Mutations in a minibinder against a bacterial polyketide cyclase family protein

The target is a bacterial polyketide cyclase/dehydrase/lipid transport protein.

Target sequence: MGQFGASAETVFTQSPEEIYDFVSDPHNWPKTFKGSAGMASGMTLPLSIGDSWTEQIRVGDFECRSTWTLITAVRPSKFVFQQVNGIAEQPDGTGGLDGITTISYTLTPQPGGGTLFHRSLHCEVPRGTRIPEPLLIARCQAANIEGYHDAVARELEKAAAEG

Starting binder sequence: RGGSKLTLTLIADQPRSLTITLDVEGADGSTVRVVFDISIEEDDDRVRVRARVLVNGEVVIDIDELSDDDDVRVRVSVRV

The predicted pose of the binder on its target:
Amino acid sequence: MGQFGASAETVFTQSPEEIYDFVSDPHNWPKTFKGSAGMASGMTLPLSIGDSWTEQIRVGDFECRSTWTLITAVRPSKFVFQQVNGIAEQPDGTGGLDGITTISYTLTPQPGGGTLFHRSLHCEVPRGTRIPEPLLIARCQAANIEGYHDAVARELEKAAAEG
Amino acid sequence: RGGSKLTLTLIADQPRSLTITLDVEGADGSTVRVVFDISIEEDDDRVRVRARVLVNGEVVIDIDELSDDDDVRVRVSVRV
């Protein structure tokens, strides 16, 4: 079985609850990943384990969609969701690779203050599947890893500053 | 916010080469270029794994190993 993944962790000044409530709400995802073009309607918050939602993605002329299912939600410490098959599928649901993409958020209070925010992305594909190099690069690019952390921090700091 | 730890994991069941370039924010706010340069090639009946990580052009990890395994696991981490 072919697998690939990337992760980053950073220390935030905010509480685990502040970070969790922001990142676990898919309505906020367009604020932190500019390729996120929004979600299909019908999502009811707070999400429950087993709930699914579909994210539309547009980067330049490239369009795809991801349908996520929530598999873990332990506020404020752990939030995990998965896409089963359809990896990088077209907006109409055609194409895509078989496999599983798992995204995990972990939030850990730190000695001395602050919160360690760990976000990981992990893909598993059937043995012998040729994973296109552009897909590997896209999943591991800074905007999808460390750049995500920068965007979340910026949004949380902006919300705290009342001007 | 503080510095970052970046981890790349690959489990490959076939030869391949991969170069990933990331521009990330270091602890002092500066931009740090991290390059992961990974090569998995056949070498007779074995597999040669080369993995380098460069930070702002300097090699900080340099691995060159032979493996008998069918699946090759590469996991490299760097803190910036």
């Amino acid at each position: 079985m072919g697998q690939f993944g990337a992760s980053a962790e950073t220390v935030f000044t905010q509480s685990p609850e502040e970070i969790y409530d922001f990142v676990s709400d898919p309505h906020n995802w367009p604020k932190t990943f500019k390729g996120s073009a929004g979600m299909a309607s019908g999502m009811t918050l707070p999400l429950s384990i087993g709930d699914s939602w579909t994210e539309q993605i547009r980067v330049g002329d490239f369009e795809c969609r991801s349908t996520w299912t929530l598999i873990t939600a332990v506020r404020p410490s752990k939030f995990v969701f998965q896409q089963v098959n359809g990896i990088a599928e077209q907006p109409d649901g055609t194409g895509g690779l078989d496999g599983i993409t798992t995204i995990s958020y972990t939030l850990t209070p730190q000695p001395g203050g602050g919160t360690l925010f760990h976000r990981s992305l992990h893909c598993e594909v059937p043995r012998g599947t040729r994973i296109p190099e552009p897909l590997l690069i896209a999943r591991c690019q800074a905007a999808n890893i460390e750049g995500y952390h920068d965007a979340v921090a910026r949004e949380l700091e902006k919300a705290a500053a009342e001007g | 916010r503080g510095g970052s730890k970046l981890t790349l994991t690959l489990i490959a069941d076939q030869p391949r080469s991969l170069t990933i370039t990331l521009d990330v924010e270091g602890a002092d706010g500066s931009t740090v270029r991290v390059v992961f340069d990974i090569s998995i090639e056949e070498d007779d009946d074995r597999v040669r794994v080369r993995a380098r990580v460069l930070v702002n052009g300097e090699v900080v990890i340099d691995i060159d190993e032979l493996s008998d395994d069918d699946d090759v696991r590469v996991r490299v981490s760097v803190r910036v």

All structures and outcomes described here are computed predictions, and none has been checked by experiment.

Round 1 introduces I11V/D70E into the binder and is predicted to stabilize the complex. The starting design has no reliable placement on the target, so there are no earlier contacts to compare. Binder V11, in the first strand, now rests against target Q3 and pairs with it backbone to backbone, while the loop residue E70 just reaches target R127. Either mutation could be responsible, and both enter the reference, the best design so far, on which each new round builds.

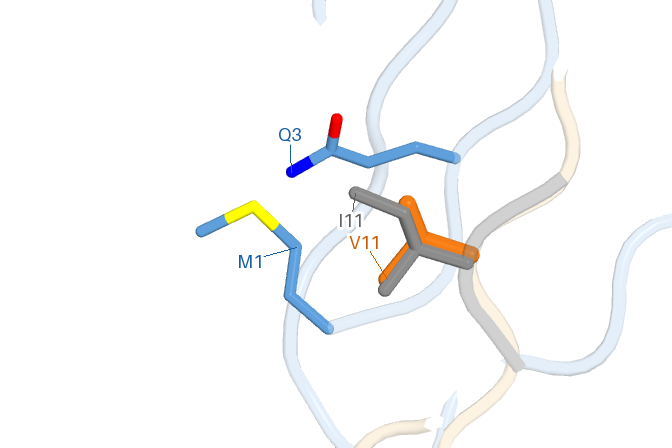
I11V near target M1 and Q3, with the old side chain in gray, the new one in orange and target residues in blue. These views use one predicted model apiece and draw its polar contacts as dashes; a bond that most other predictions lack is treated as absent in the text.

In round 2, Q14L/T19M/L22V scores far below the reference. Binder Q14 lies in a loop against target R130, while in the second strand T19 grazes target E133 and L22 contacts target Q141, A142 and I145. The variant has no dependable binding mode. Removing a polar group beside an arginine or shortening the leucine might contribute, but the effects cannot be separated.

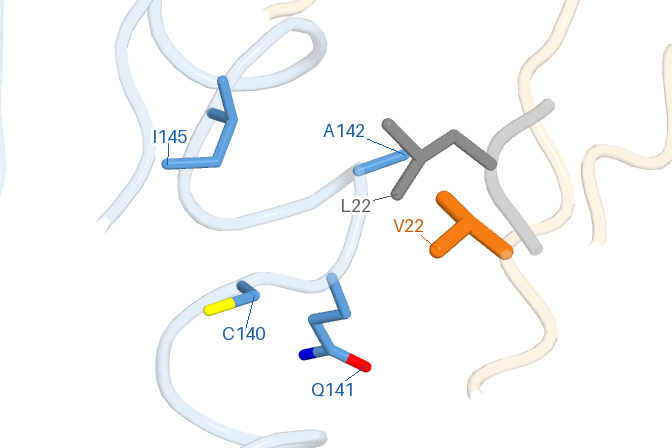
L22V with target C140, Q141, A142 and I145.

Round 3, R16K/I20F/V24A, is predicted to be severely damaging. In the reference's second strand, R16 hydrogen-bonds to the backbone of target I131 but sits near the like charge of target R130; I20 meets target C140, and V24 meets target E146. Lysine keeps the unfavorable charge, phenylalanine adds bulk and alanine gives up surface, any of which may explain why the variant cannot be placed reliably.

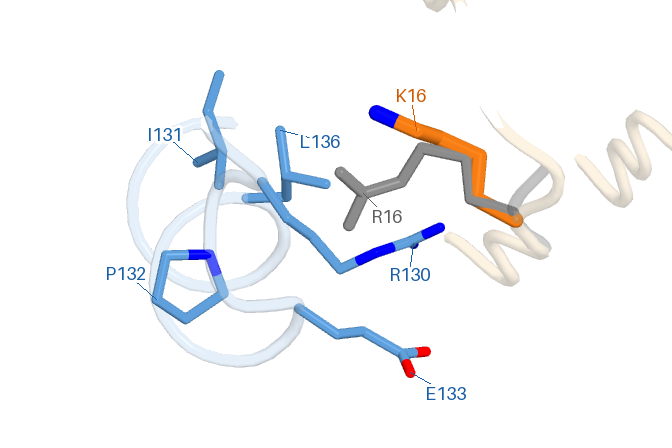
R16K, laid onto the reference pose, with target R130, I131, E133 and L136.

Computed binding goes down sharply with R1K/V11L/D71A in round 4. Binder R1 forms salt bridges with target E146 and D150, hydrogen-bonds to T10 and lies against F12 and H149. Lysine retains the charge but lacks arginine's broad hydrogen-bonding head. Alanine cannot keep the salt bridge from binder D71 to target R127, and leucine is less suited to a strand than the valine beside target Q3. No clear pose survives the combination.

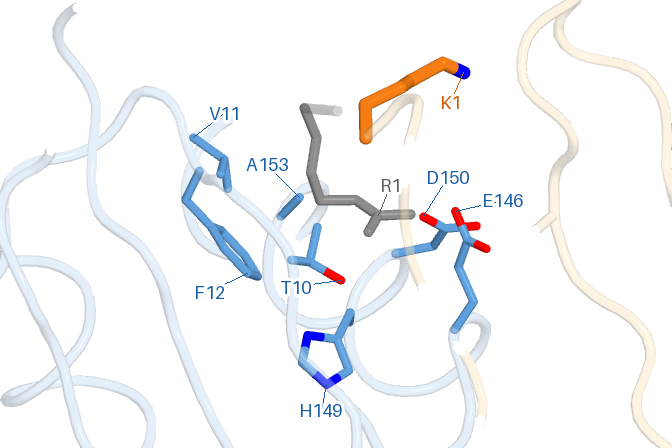
R1K with target T10, F12, E146, H149 and D150.

The round 5 variant, S4R/T7V/D71G, is predicted to bind far more weakly, and its position is unresolved. In the reference, binder S4 hydrogen-bonds to target E146, and binder T7 pairs with target S7 through the backbone, which valine could also do. The salt bridge from D71 to target R127 is again removed, suggesting that it matters, although other mutations accompany its loss both times.

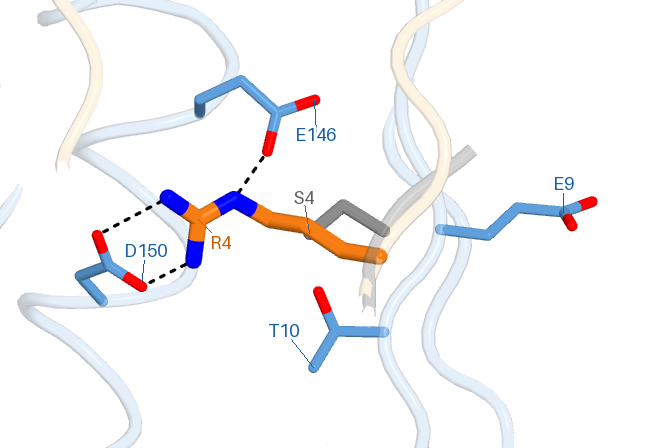
S4R with target E9, T10, E146 and D150.

Round 6 tests K5R/T9Y/R16W, which is predicted to destabilize the complex greatly. Binder K5 and T9 make backbone hydrogen bonds with target E9 and G5, extending the strand pairing. Such bonds need no particular side chain, so they do not explain why the pose is lost. Crowding by tyrosine, or by tryptophan in place of R16 near target R130, is one possibility.

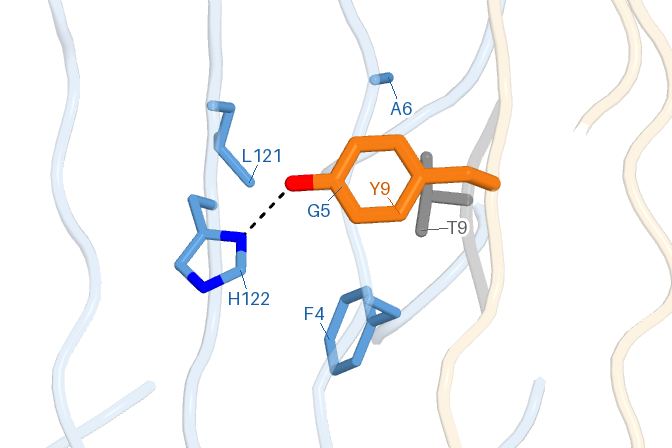
T9Y with target F4, G5, A6, L121 and H122.

L8F/L18A/L22E, in round 7, scores well below the reference. The binder's leucines cover a largely nonpolar surface: L8 touches target A6 and C140, L18 touches L136, and L22 touches Q141, A142 and I145. The variant has no convincing placement, plausibly because it enlarges one side chain, truncates another and brings a charge to this surface all at once.

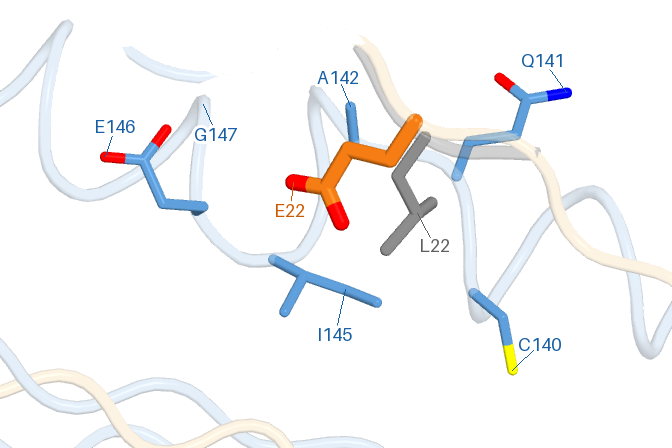
L22E, laid onto the reference pose, with target Q141, A142, I145 and E146.

For L6I/P15L/S17A in round 8, the prediction is much weaker binding, with no settled pose. Binder L6 contacts target A8 and E146, the backbone of P15 hydrogen-bonds to target R130, and S17 only brushes target E133. Isoleucine branches closer to the backbone than leucine and may fit less well, while losing proline may loosen the loop between the first two strands.

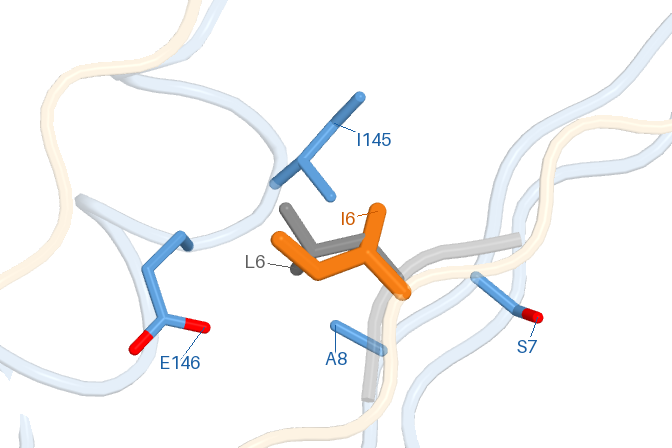
L6I with target S7, A8, I145 and E146.

Round 9 makes the conservative mutations L10M/I20L, yet computed binding falls steeply. Binder L10 only skims target Q3 and F4, and I20 rests on target C140. Both replacements are hydrophobic and similar in size to the originals, and these contacts give no clear reason why the variant cannot be positioned.

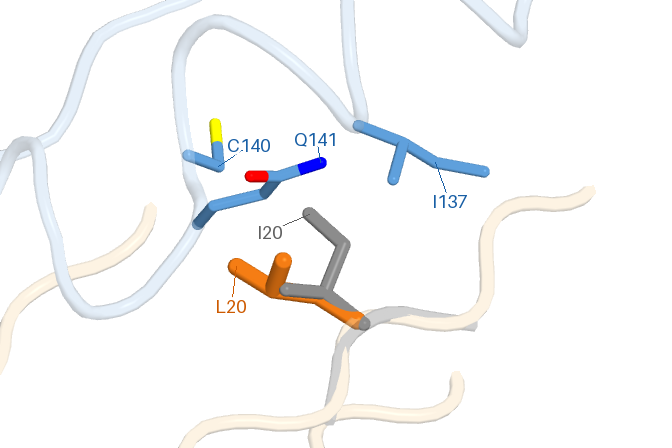
I20L, laid onto the reference pose, with target I137, C140 and Q141.

In round 10, R16V/I20V/L22A is predicted to be advantageous. Binder V16 gives up the hydrogen bond to target I131, but escapes the repulsion from R130 and settles against target M1. V20 reaches target Q141 as well as C140, while A22 retains only I145. Elsewhere, binder L18 gains target I137, and the backbones of binder G3 and E25 gain hydrogen bonds to target T10 and D150. Smaller side chains may let the second strand sit more comfortably, which would fit the poor showing of variants with K or W at position 16 and F or L at position 20. All three mutations join the reference.

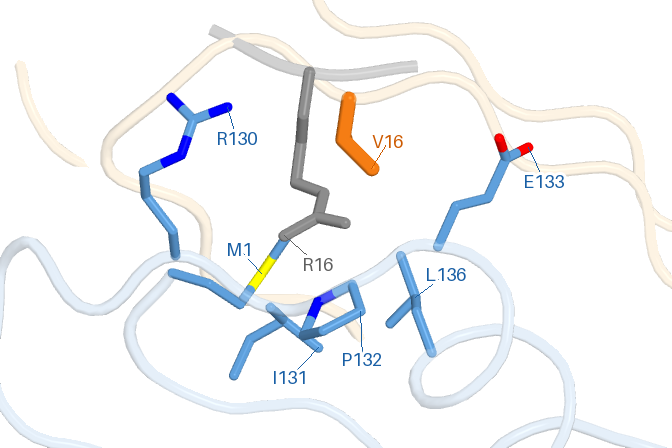
R16V with target M1, R130, I131, E133 and L136.

Round 11, L6D/Q14R/L18V, is predicted to be highly damaging and yields no trustworthy pose. Aspartate puts a charge where binder L6 touches target A8. Arginine replaces Q14, which hydrogen-bonds to the backbone of target T129, and adds positive charge near target R127 and R130. Valine shortens the side chain covering target L136 and I137. Each is a plausible liability.

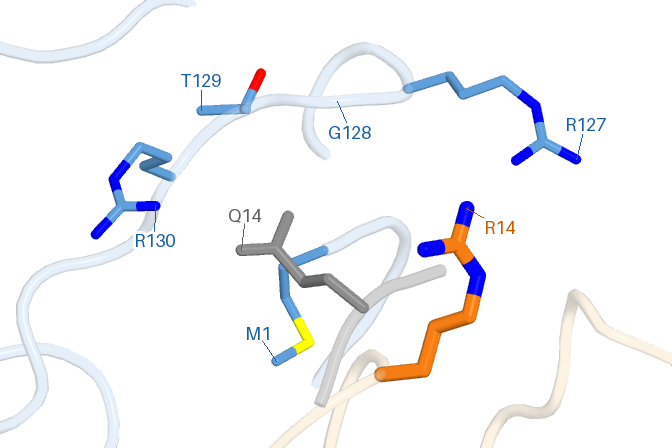
Q14R, laid onto the reference pose, with target R127, T129 and R130.

With S4N/D13Y in round 12, computed binding goes down, although the binder stays in place. N4, like S4, is only loosely in contact with target E9 and T10. The loop residue D13 hydrogen-bonds to the backbones of target M1 and G128 and forms a salt bridge with R127, whereas Y13 merely leans on target G2 and R127. Losing these polar contacts is the likelier cause, though the bond from binder G3 to target T10 also disappears.

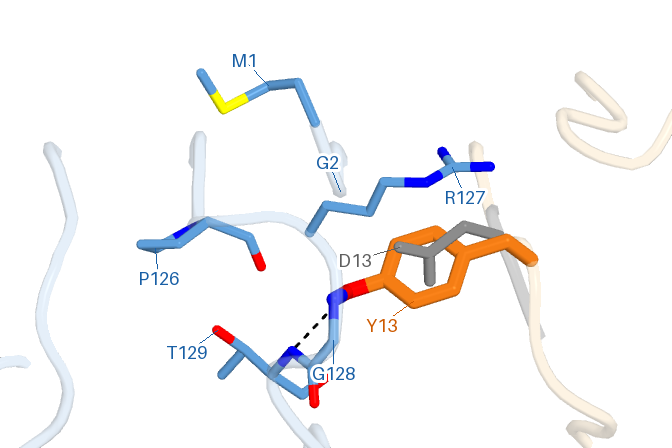
D13Y with target M1, G2, R127 and G128.

The round 13 variant, L8V/L18F/E25L, is predicted to bind more tightly. Binder V8 keeps the contact with target C140, and F18 extends across target L136 and I137 to C140 as well. L25 loses the backbone hydrogen bond to target D150 and only grazes E146 and D150, but no longer holds a negative charge beside them. Binder V20 gains target I137, while A22 leaves I145 and G3 loses its bond to T10. Fuller hydrophobic coverage and less repulsion probably outweigh these losses, and all three mutations are carried forward.

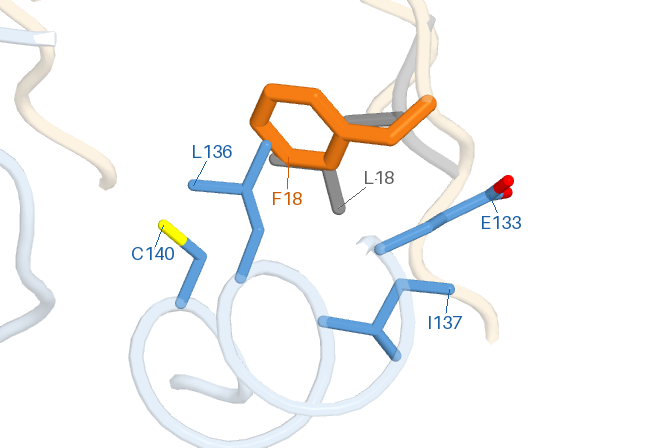
L18F with target E133, L136, I137 and C140.

G3F/E70S/R79E, in round 14, scores far below the reference and has no well-defined pose. Binder E70 by now forms a salt bridge with target R127, which serine cannot keep. G3 lightly touches target E9, T10 and V11, where a phenyl ring may be hard to accommodate. Replacing R79, in the sixth strand, puts a like charge near target E9.

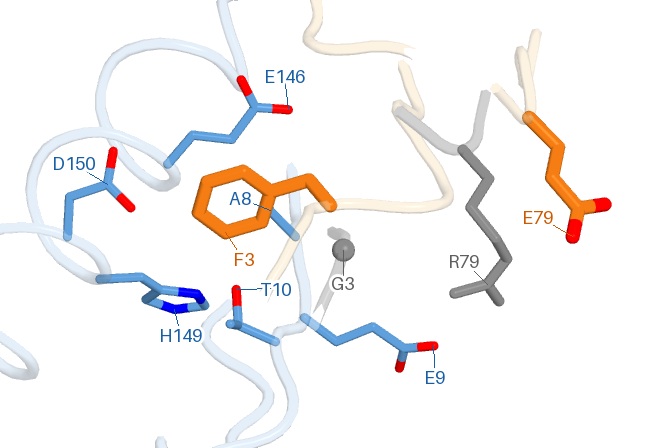
G3F and R79E with target A8, E9, T10, E146 and D150.

Round 15, L6V/V11E/E70D, is predicted to destabilize the complex, though it remains assembled. Binder V6 loses the leucine's contacts with target A142 and E146 and only brushes S7 and A8. E11 keeps the backbone pairing with target G2 and Q3, trading packing against Q3 for a hydrogen bond. D70 no longer forms a salt bridge with target R127. Binder R1 gains target H149 and R79 bridges to target E9, but L10 loses target F4 and D13 loses packing against R127. The shorter reach at positions 6 and 70 may account for the decline.

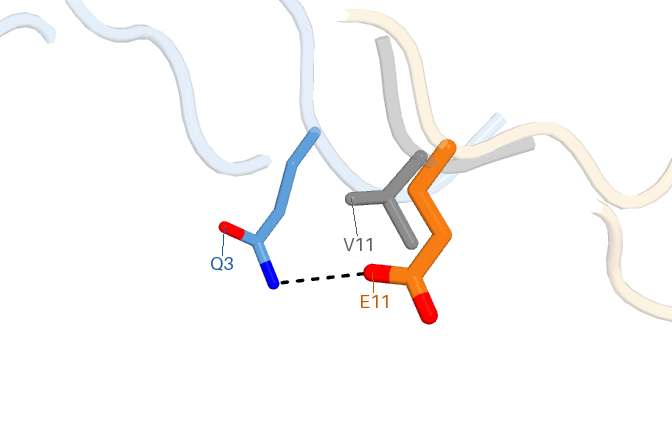
V11E with target Q3.

The best design overall is that of round 13, carrying L8V/I11V/R16V/L18F/I20V/L22A/E25L/D70E. It scores far above the start and has a confidently predicted interface.

Its sequence is: RGGSKLTVTLVADQPVSFTVTADVLGADGSTVRVVFDISIEEDDDRVRVRARVLVNGEVVIDIDELSDDEDVRVRVSVRV

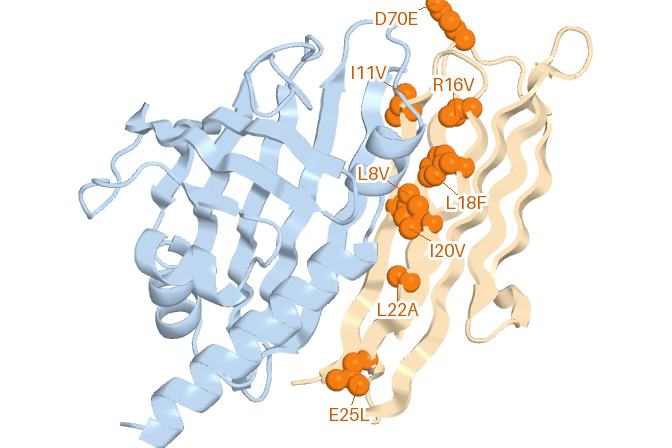
The final complex, with the target in pale blue, the binder in pale orange and side chains that differ from the start as orange spheres.

The predictions favor a binder whose first strand pairs with the target's N-terminal strand, through the backbones of binder positions 2, 5, 7, 9 and 11. Valine suits position 11, against target Q3. Next to this pairing, hydrophobic side chains cover the target's helical surface: leucine at 6 against A142 and E146, valine at 8 and 20 around C140, phenylalanine at 18 across L136, I137 and C140, and valine at 24 against A143. Alanine serves at 22, and binder L10, A12 and V16 gather around target M1.

Complementary polar groups are favored at the edges: arginine at 1 for target E146 and D150, aspartate at 13 and glutamine at 14 for the backbone of target G128 and T129, and glutamate at 70 with aspartate at 71 for target R127. The predictions argue against positive charge near target R130, negative charge near target D150, bulky residues at binder positions 8, 16 and 20, and shorter ones at 6, 18 and 70. Because every round combines mutations, these preferences are inferences, and none is established for a single position alone.